Client: Which surface does the binder cover? The target is a CopG family transcriptional regulator from Chromatiales: MKLSRTQQKQVNIRLDDETLERLDTCRTELRDQFANIPTRSDVVRMAIEEFLEKRGVGTGRGPTS
The starting binder is a nanobody: QVQLVETGGGSVQAGDSLTLSCAASERIDDSWVLGWYRQVPGKEREPVAALFIRIGKTNYADSVEGRFTISRDNAKNTMYLRMSSLKPEDTAVYYCAASRGVLRRGAEIYWGQGTQVTVSS

Computed backbone of the complex, before any changes:
């Protein structure tokens, strides 16, 4: 059973083939750090969170908590 | 900086369960990825389980999927590895790990000292 922090909603984005290939290469390289090959969604979600944190847009939890 | 201390290792019989704990000396926030690794003497350390705190996602090595569960108690600043249906092949030294900046190559990983798990047939 997967716990959700909030009710998740789906968004759709379009990426060209080259970008998808680069994403899949990255996913493979991250296997050892993530115990298995992370999904495209995993990597995209983490990248979005990193971007928002760097711009100072928090989730209400604070970056240090 | 972050010190990690594993406890809960020991010797058990095949089919038994065992839970490992990993306490962190400093606060672990959402920016960290937590993990368990294991190493058999003479072999490379291999990943077992990971918890991506920020996105609430867990991943497992194929060899332990369905048998092992990684979890976290935020209030105690402690993570766990619940191991069930243990097999002799699971015998290893288990290390907890914490890393930040994992999307970059060369992200630094902080390691615990390891705890031995031995599974007899």
């Amino acid at each position: 059973m997967k716990l959700s922090r909030t009710q998740q909603k789906q968004v759709n984005i379009r990426l060209d083939d080259e970008t998808l290939e680069r994403l899949d290469t990255c996913r493979t390289e991250l296997r050892d750090q993530f115990a298995n090959i992370p999904t495209r969604s995993d990597v995209v979600r983490m990248a979005i969170e990193e971007f928002l944190e760097k711009r100072g847009v928090g989730t209400g939890r604070g970056p240090t908590s | 900086q972050v010190q990690l201390v594993e406890t809960g290792g020991g010797s058990v019989q095949a089919g038994d369960s065992l839970t490992l704990s990993c306490a962190a000396s400093e606060r672990i926030d959402d920016s960290w990825v937590l993990g368990w690794y294991r190493q058999v003497p003479g072999k490379e350390r291999e990943p077992v389980a990971a918890l991506f705190i920020r996105i609430g996602k867990t991943n497992y090595a194929d060899s332990v999927e369905g048998r092992f569960t990684i979890s976290r108690d935020n209030a105690k600043n402690t993570m766990y590895l619940r191991m069930s249906s243990l097999k002799p092949e699971d015998t290893a030294v288990y290390y907890c790990a914490a890393s930040r900046g994992v999307l970059r190559r060369g992200a630094e990983i902080y390691w615990g000292q390891g705890t031995q798990v031995t599974v007899s047939s």

Consultant: It covers two helical stretches and the loop between them, including the target's F34, D42 and M46, using CDR2, CDR3 and part of its framework. Numbering is sequential along each chain, with no antibody scheme. All structures and binding effects here are computed, not measured.

Client: Will the target be bound less tightly after G56→D in the binder's CDR2?

Consultant: No, about equally tightly, as predicted. Glycine only grazes the target's R5, whereas aspartate forms a salt bridge with it, and the binder's R104 gains another with target E50. Exposed charge pairs may gain little over contact with water. The starting design stays.

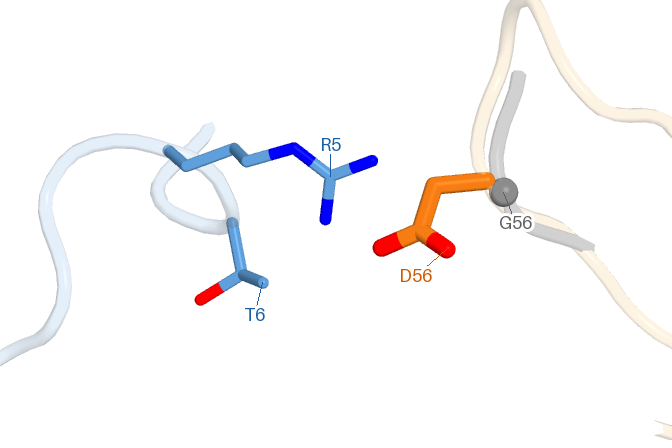
G56→D beside target R5 and T6, with the old side chain gray, the new one orange and target residues blue. Dashes in these pictures mark polar contacts in a single prediction; the discussion ignores those that don't recur across predictions.

Client: Would S31→F in CDR1 strengthen the grip?

Consultant: Yes, it is predicted to, making this the best design so far. Neither side chain holds a lasting target contact, but binder W32 now packs against target E49 and E50, and binder V102 against target M46. The benefit may come indirectly, from repositioned neighbors.

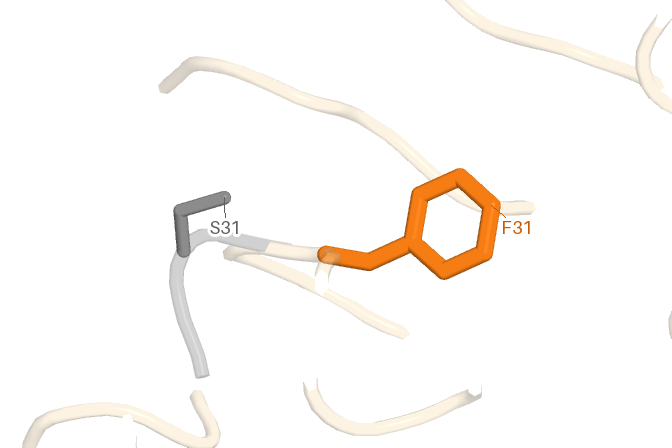
S31→F, with the old binder laid onto the new pose and no target residue close enough to draw.

Client: Does F52→Y in CDR2 compromise binding?

Consultant: No, it is predicted to match the best design so far, which keeps phenylalanine. Both rings rest against target F34 and M46. Tyrosine also reaches target P38, while binder N59 loses its hydrogen bond to the target's F34 backbone. The extra hydroxyl seems to offer no net benefit.

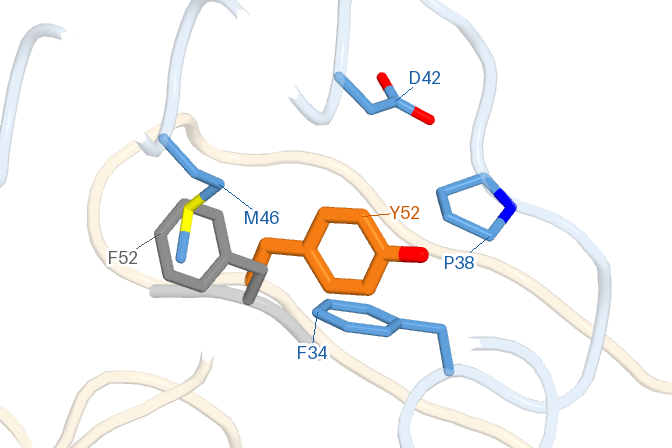
F52→Y with target F34, P38, D42 and M46.

Client: How does F52→M change affinity?

Consultant: It probably raises it, by prediction, and is carried forward. Methionine retains the packing against target F34 and M46 and adds D42, although binder N59 again loses its hydrogen bond. A flexible, nonpolar chain may fit this patch better than a rigid ring.

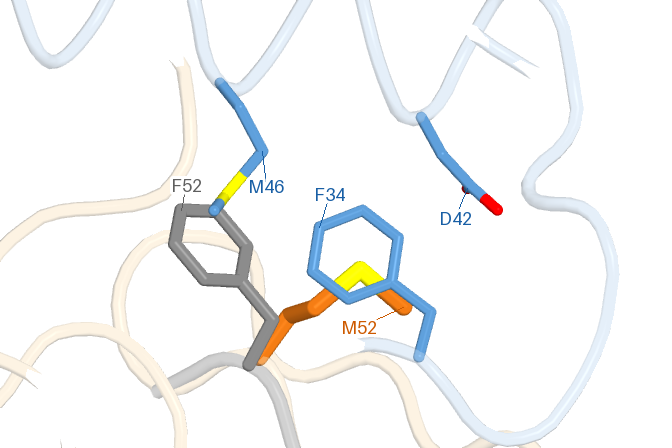
F52→M with target F34, D42 and M46.

Client: Does R54→S in CDR2 sacrifice binding strength?

Consultant: Yes, modelled strength falls, so arginine stays. Serine still touches target E49 but cannot make arginine's salt bridge with target E53. That loss may matter in this setting, despite new contacts elsewhere with target D42, G62 and P63.

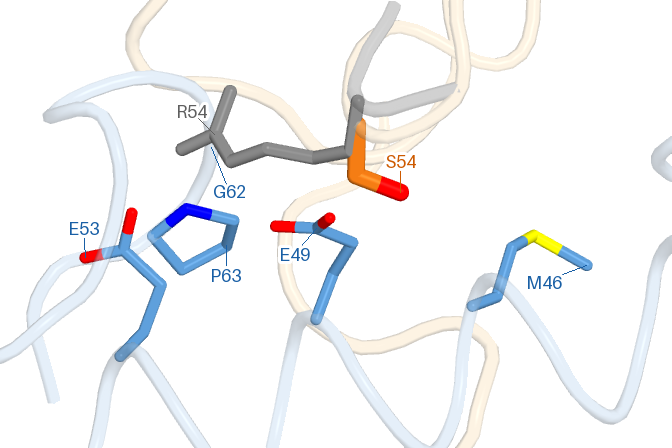
R54→S with target M46, E49, E53, G62 and P63.

Client: Will the target be bound less tightly after W32→N and V33→I in CDR1, with I55→L in CDR2?

Consultant: Yes, less tightly in the prediction, and the variant is dropped. Tryptophan lies across target M46, E49, E50 and E53, while asparagine has no lasting contact. Position 33 still meets target F34. Leucine keeps isoleucine's packing on target D42, R45 and M46, but the backbone hydrogen bond to R45 goes. Lost packing is a plausible cause, though no substitution is isolated.

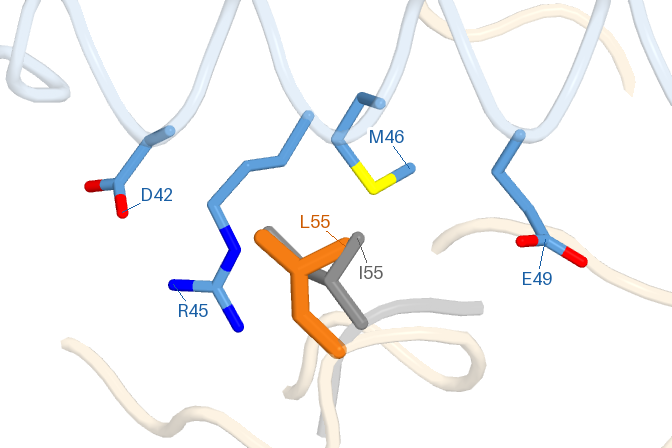
I55→L with target D42, R45, M46 and E49.

Client: Would D30→R and W32→D in CDR1, together with G56→D, strengthen the grip?

Consultant: Yes, binding is predicted to strengthen, and all three are kept. Binder position 30 goes from brushing target G62 and P63 to a backbone hydrogen bond with target R61, as also made now by binder F31. Binder D32 trades tryptophan's broad packing for a salt bridge with that same arginine, while position 56 has no stable contact before or after. Engaging the target's tail may repay the lost packing, but the credit belongs to the group.

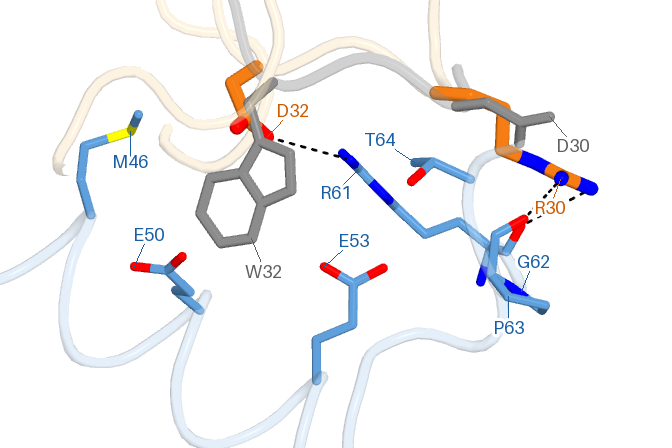
W32→D and D30→R with target M46, E50, E53 and R61 through T64.

Client: Does M52→R compromise binding?

Consultant: Yes, severely in the prediction, so methionine remains. It nestles against target F34, D42 and M46, whereas the arginine variant yields no reliable pose to read contacts from. A bulky, charged group is presumably hard to bury in this largely nonpolar patch, even with D42 nearby.

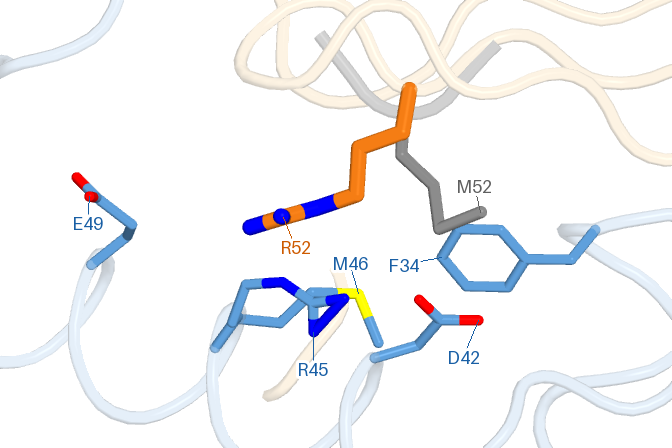
M52→R with target F34, D42, R45, M46 and E49.

Client: How does K57→N in CDR2 change affinity?

Consultant: Predicted affinity falls, and lysine stays. It both packs against target D42 and forms a salt bridge with it, while the shorter, neutral asparagine offers only a hydrogen bond. Binder F31 and D32 also let go of target R61. Reach and positive charge both seem useful here.

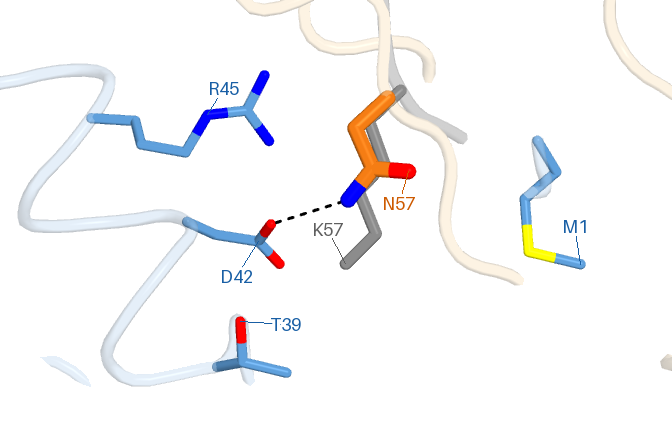
K57→N with target M1, T39, D42 and R45.

Client: Does N59→H in CDR2 sacrifice binding strength?

Consultant: Yes, a great deal of predicted strength, so it is set aside. In the best design so far, asparagine again hydrogen-bonds to the target's F34 backbone. Histidine instead touches target P38 and bonds to D42, and binder F31 and D32 lose target R61. Earlier variants tolerate losing the backbone bond, so the larger ring may be disturbing the fit.

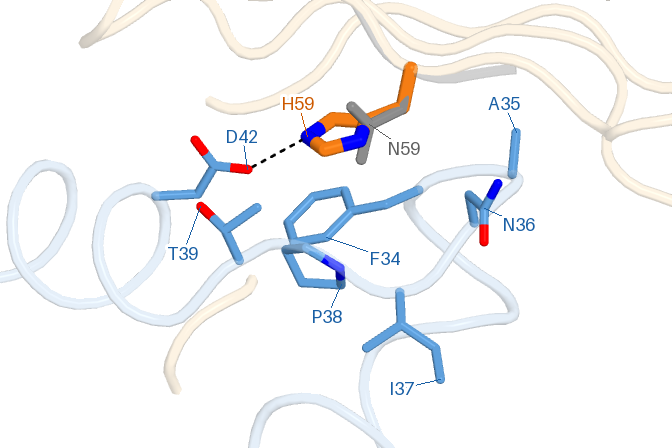
N59→H with target F34 through T39 and D42.

Client: Will the target be bound less tightly after F31→W, D32→E and R54→L?

Consultant: No, about equally tightly by prediction, and the best design so far stands. Binder positions 31 and 32 give up their bonds to target R61: tryptophan skims target G62 and P63, and glutamate touches P63 but sits near the like-charged target E50. Leucine packs on target M46 and E49, replacing an arginine that touches E49 and lies against the positive R61. Gains and losses may cancel.

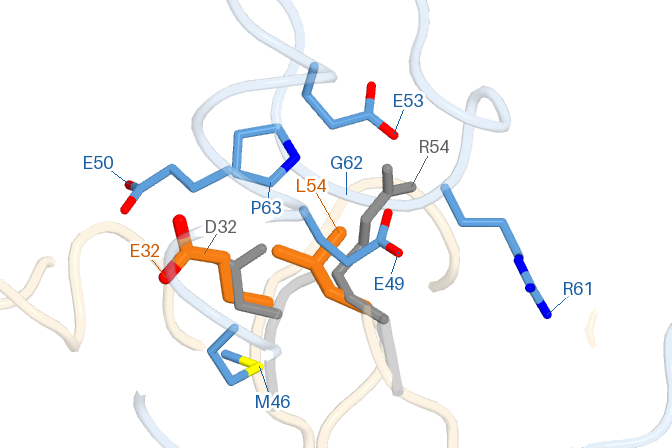
R54→L and D32→E with target M46, E49, E50, E53 and R61 through P63.

Client: Would I53→V and R54→S in CDR2, with S99→I in CDR3, strengthen the grip?

Consultant: Yes, the expected grip is stronger, and this becomes the best design so far. Position 53 loses a faint contact with target R61, while position 99, previously without a steady partner, packs on target Q33. Serine keeps the contact with target E49 and removes a positive charge beside R61. R54→S alone is predicted to hurt when arginine bridges to target E53, but that bridge is already absent here. Context may explain the difference, or the other substitutions may carry the gain.

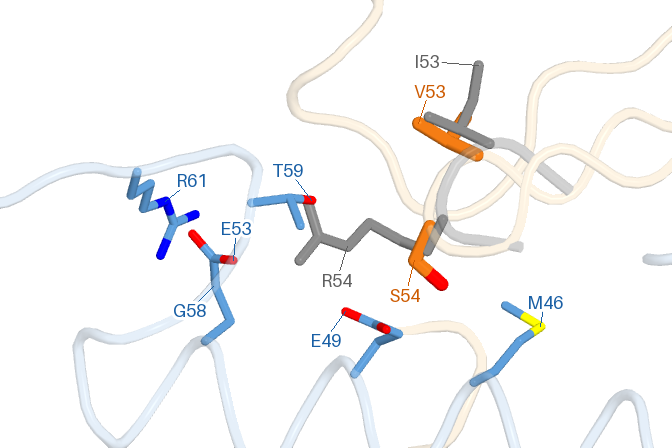
R54→S and I53→V with target M46, E49, E53, G58, T59 and R61.

Client: Do R27→I in CDR1, V33→I and I99→V compromise binding?

Consultant: Yes, heavily, as modelled, and none is kept. Position 27 loses a glancing contact with target G60, position 33 still packs on target F34, and the shorter V99 hardly reaches target Q33. Binder R72 also approaches the like-charged target R61. These modest shifts do not readily explain so large a drop.

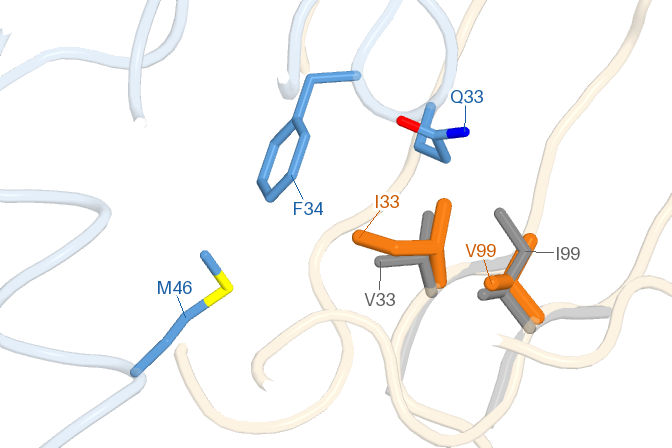
V33→I and I99→V with target Q33, F34 and M46.

Client: How do D29→S in CDR1, with R104→T and E108→T in CDR3, change affinity?

Consultant: They probably lower it, by prediction, and are not adopted. Position 29 gains only faint contact with target G60 and R61, and position 108 has no steady partner either way. T104 loses arginine's salt bridge with target E50, along with its proximity to the like-charged K54. Binder P47 and N59 switch partners, and binder A61 loses its backbone bond to target A35. Either the lost bridge or this shift could contribute.

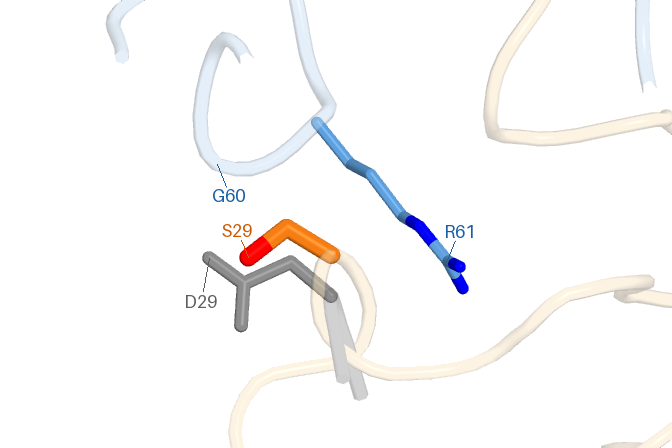
D29→S with target G60 and R61.

Client: Does V33→Y sacrifice binding strength?

Consultant: Yes, the predicted loss is large, so valine stays. Valine simply packs on target F34. Tyrosine adds packing and a hydrogen bond to the backbone of target Q33, and binder R105 bridges to target E29, but framework Y37 loses its bond to the target's D32 backbone. Despite the added contacts, the ring may be too big to let the surfaces seat properly.

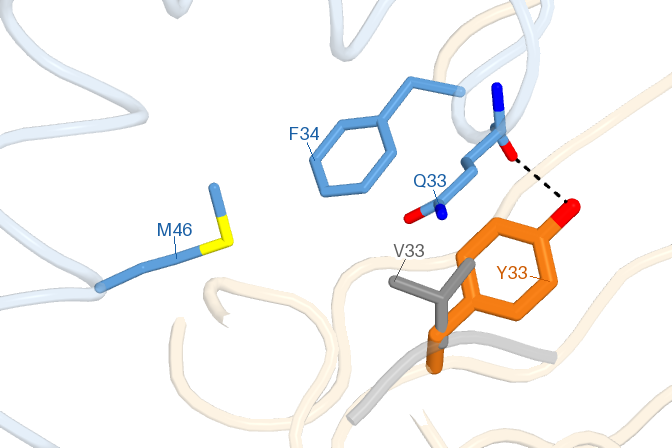
V33→Y with target Q33, F34 and M46.

Client: Will the target be bound less tightly after V33→T, M52→Y and I55→L?

Consultant: Yes, far less tightly in the prediction, and they are discarded. The more polar threonine only brushes target Q33 and F34, loosening valine's packing on F34. Y52 and L55 keep their predecessors' partners, yet binder A61 loses its bond to target A35, and binder R104 its bridge to target E50. Several small misfits in the central patch may add up.

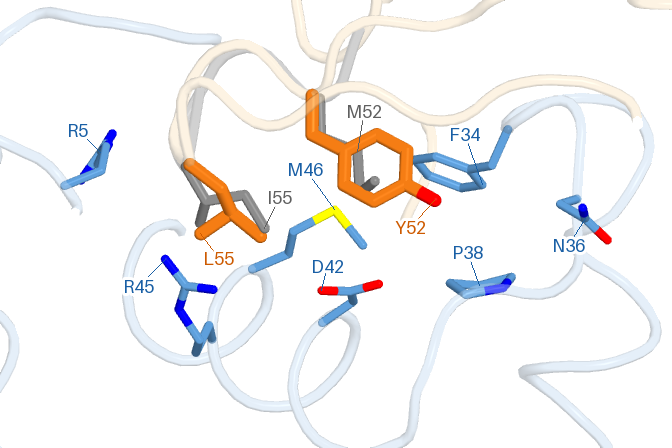
I55→L and M52→Y with target R5, F34, N36, P38, D42, R45 and M46.

Client: Which design comes out best overall?

Consultant: The one carrying D30→R, S31→F, W32→D, F52→M, I53→V, R54→S, G56→D and S99→I, predicted to bind far better than the start, with a confidently modelled interface: QVQLVETGGGSVQAGDSLTLSCAASERIDRFDVLGWYRQVPGKEREPVAALMVSIDKTNYADSVEGRFTISRDNAKNTMYLRMSSLKPEDTAVYYCAAIRGVLRRGAEIYWGQGTQVTVSS

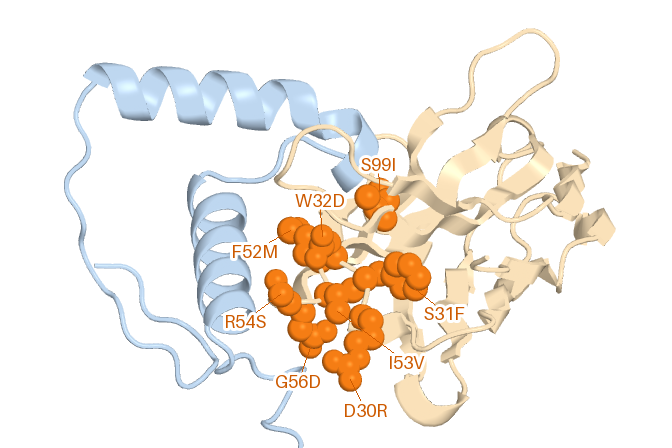
The final complex, with the target pale blue, the binder pale orange and side chains that differ from the start as orange spheres.

Client: What does this target want from a binder?

Consultant: The predictions favor snug nonpolar packing on target F34 and M46, supplied by binder V33, A50, M52, I55, V102 and L103. Methionine is the best residue tried at 52, and every variant replacing V33 or I55 fares worse, though mostly in combinations. Binder I99 extends the packing to target Q33.

Around that core, they favor long, positive side chains facing acids: binder K57 at target D42 and, less certainly, R104 at target E50. Binder Y37, the compact N59, Y60, A61 and D62 hydrogen-bond along the target's D32 to N36 stretch. The CDR1 contacts with the target's tail come and go, and seem less dependable.

The substitutions to avoid are arginine at binder position 52, bulky rings at 33 or 59, and a short, neutral residue at 57. Added contacts alone do not ensure better predicted binding, and fit around target F34 appears to matter more.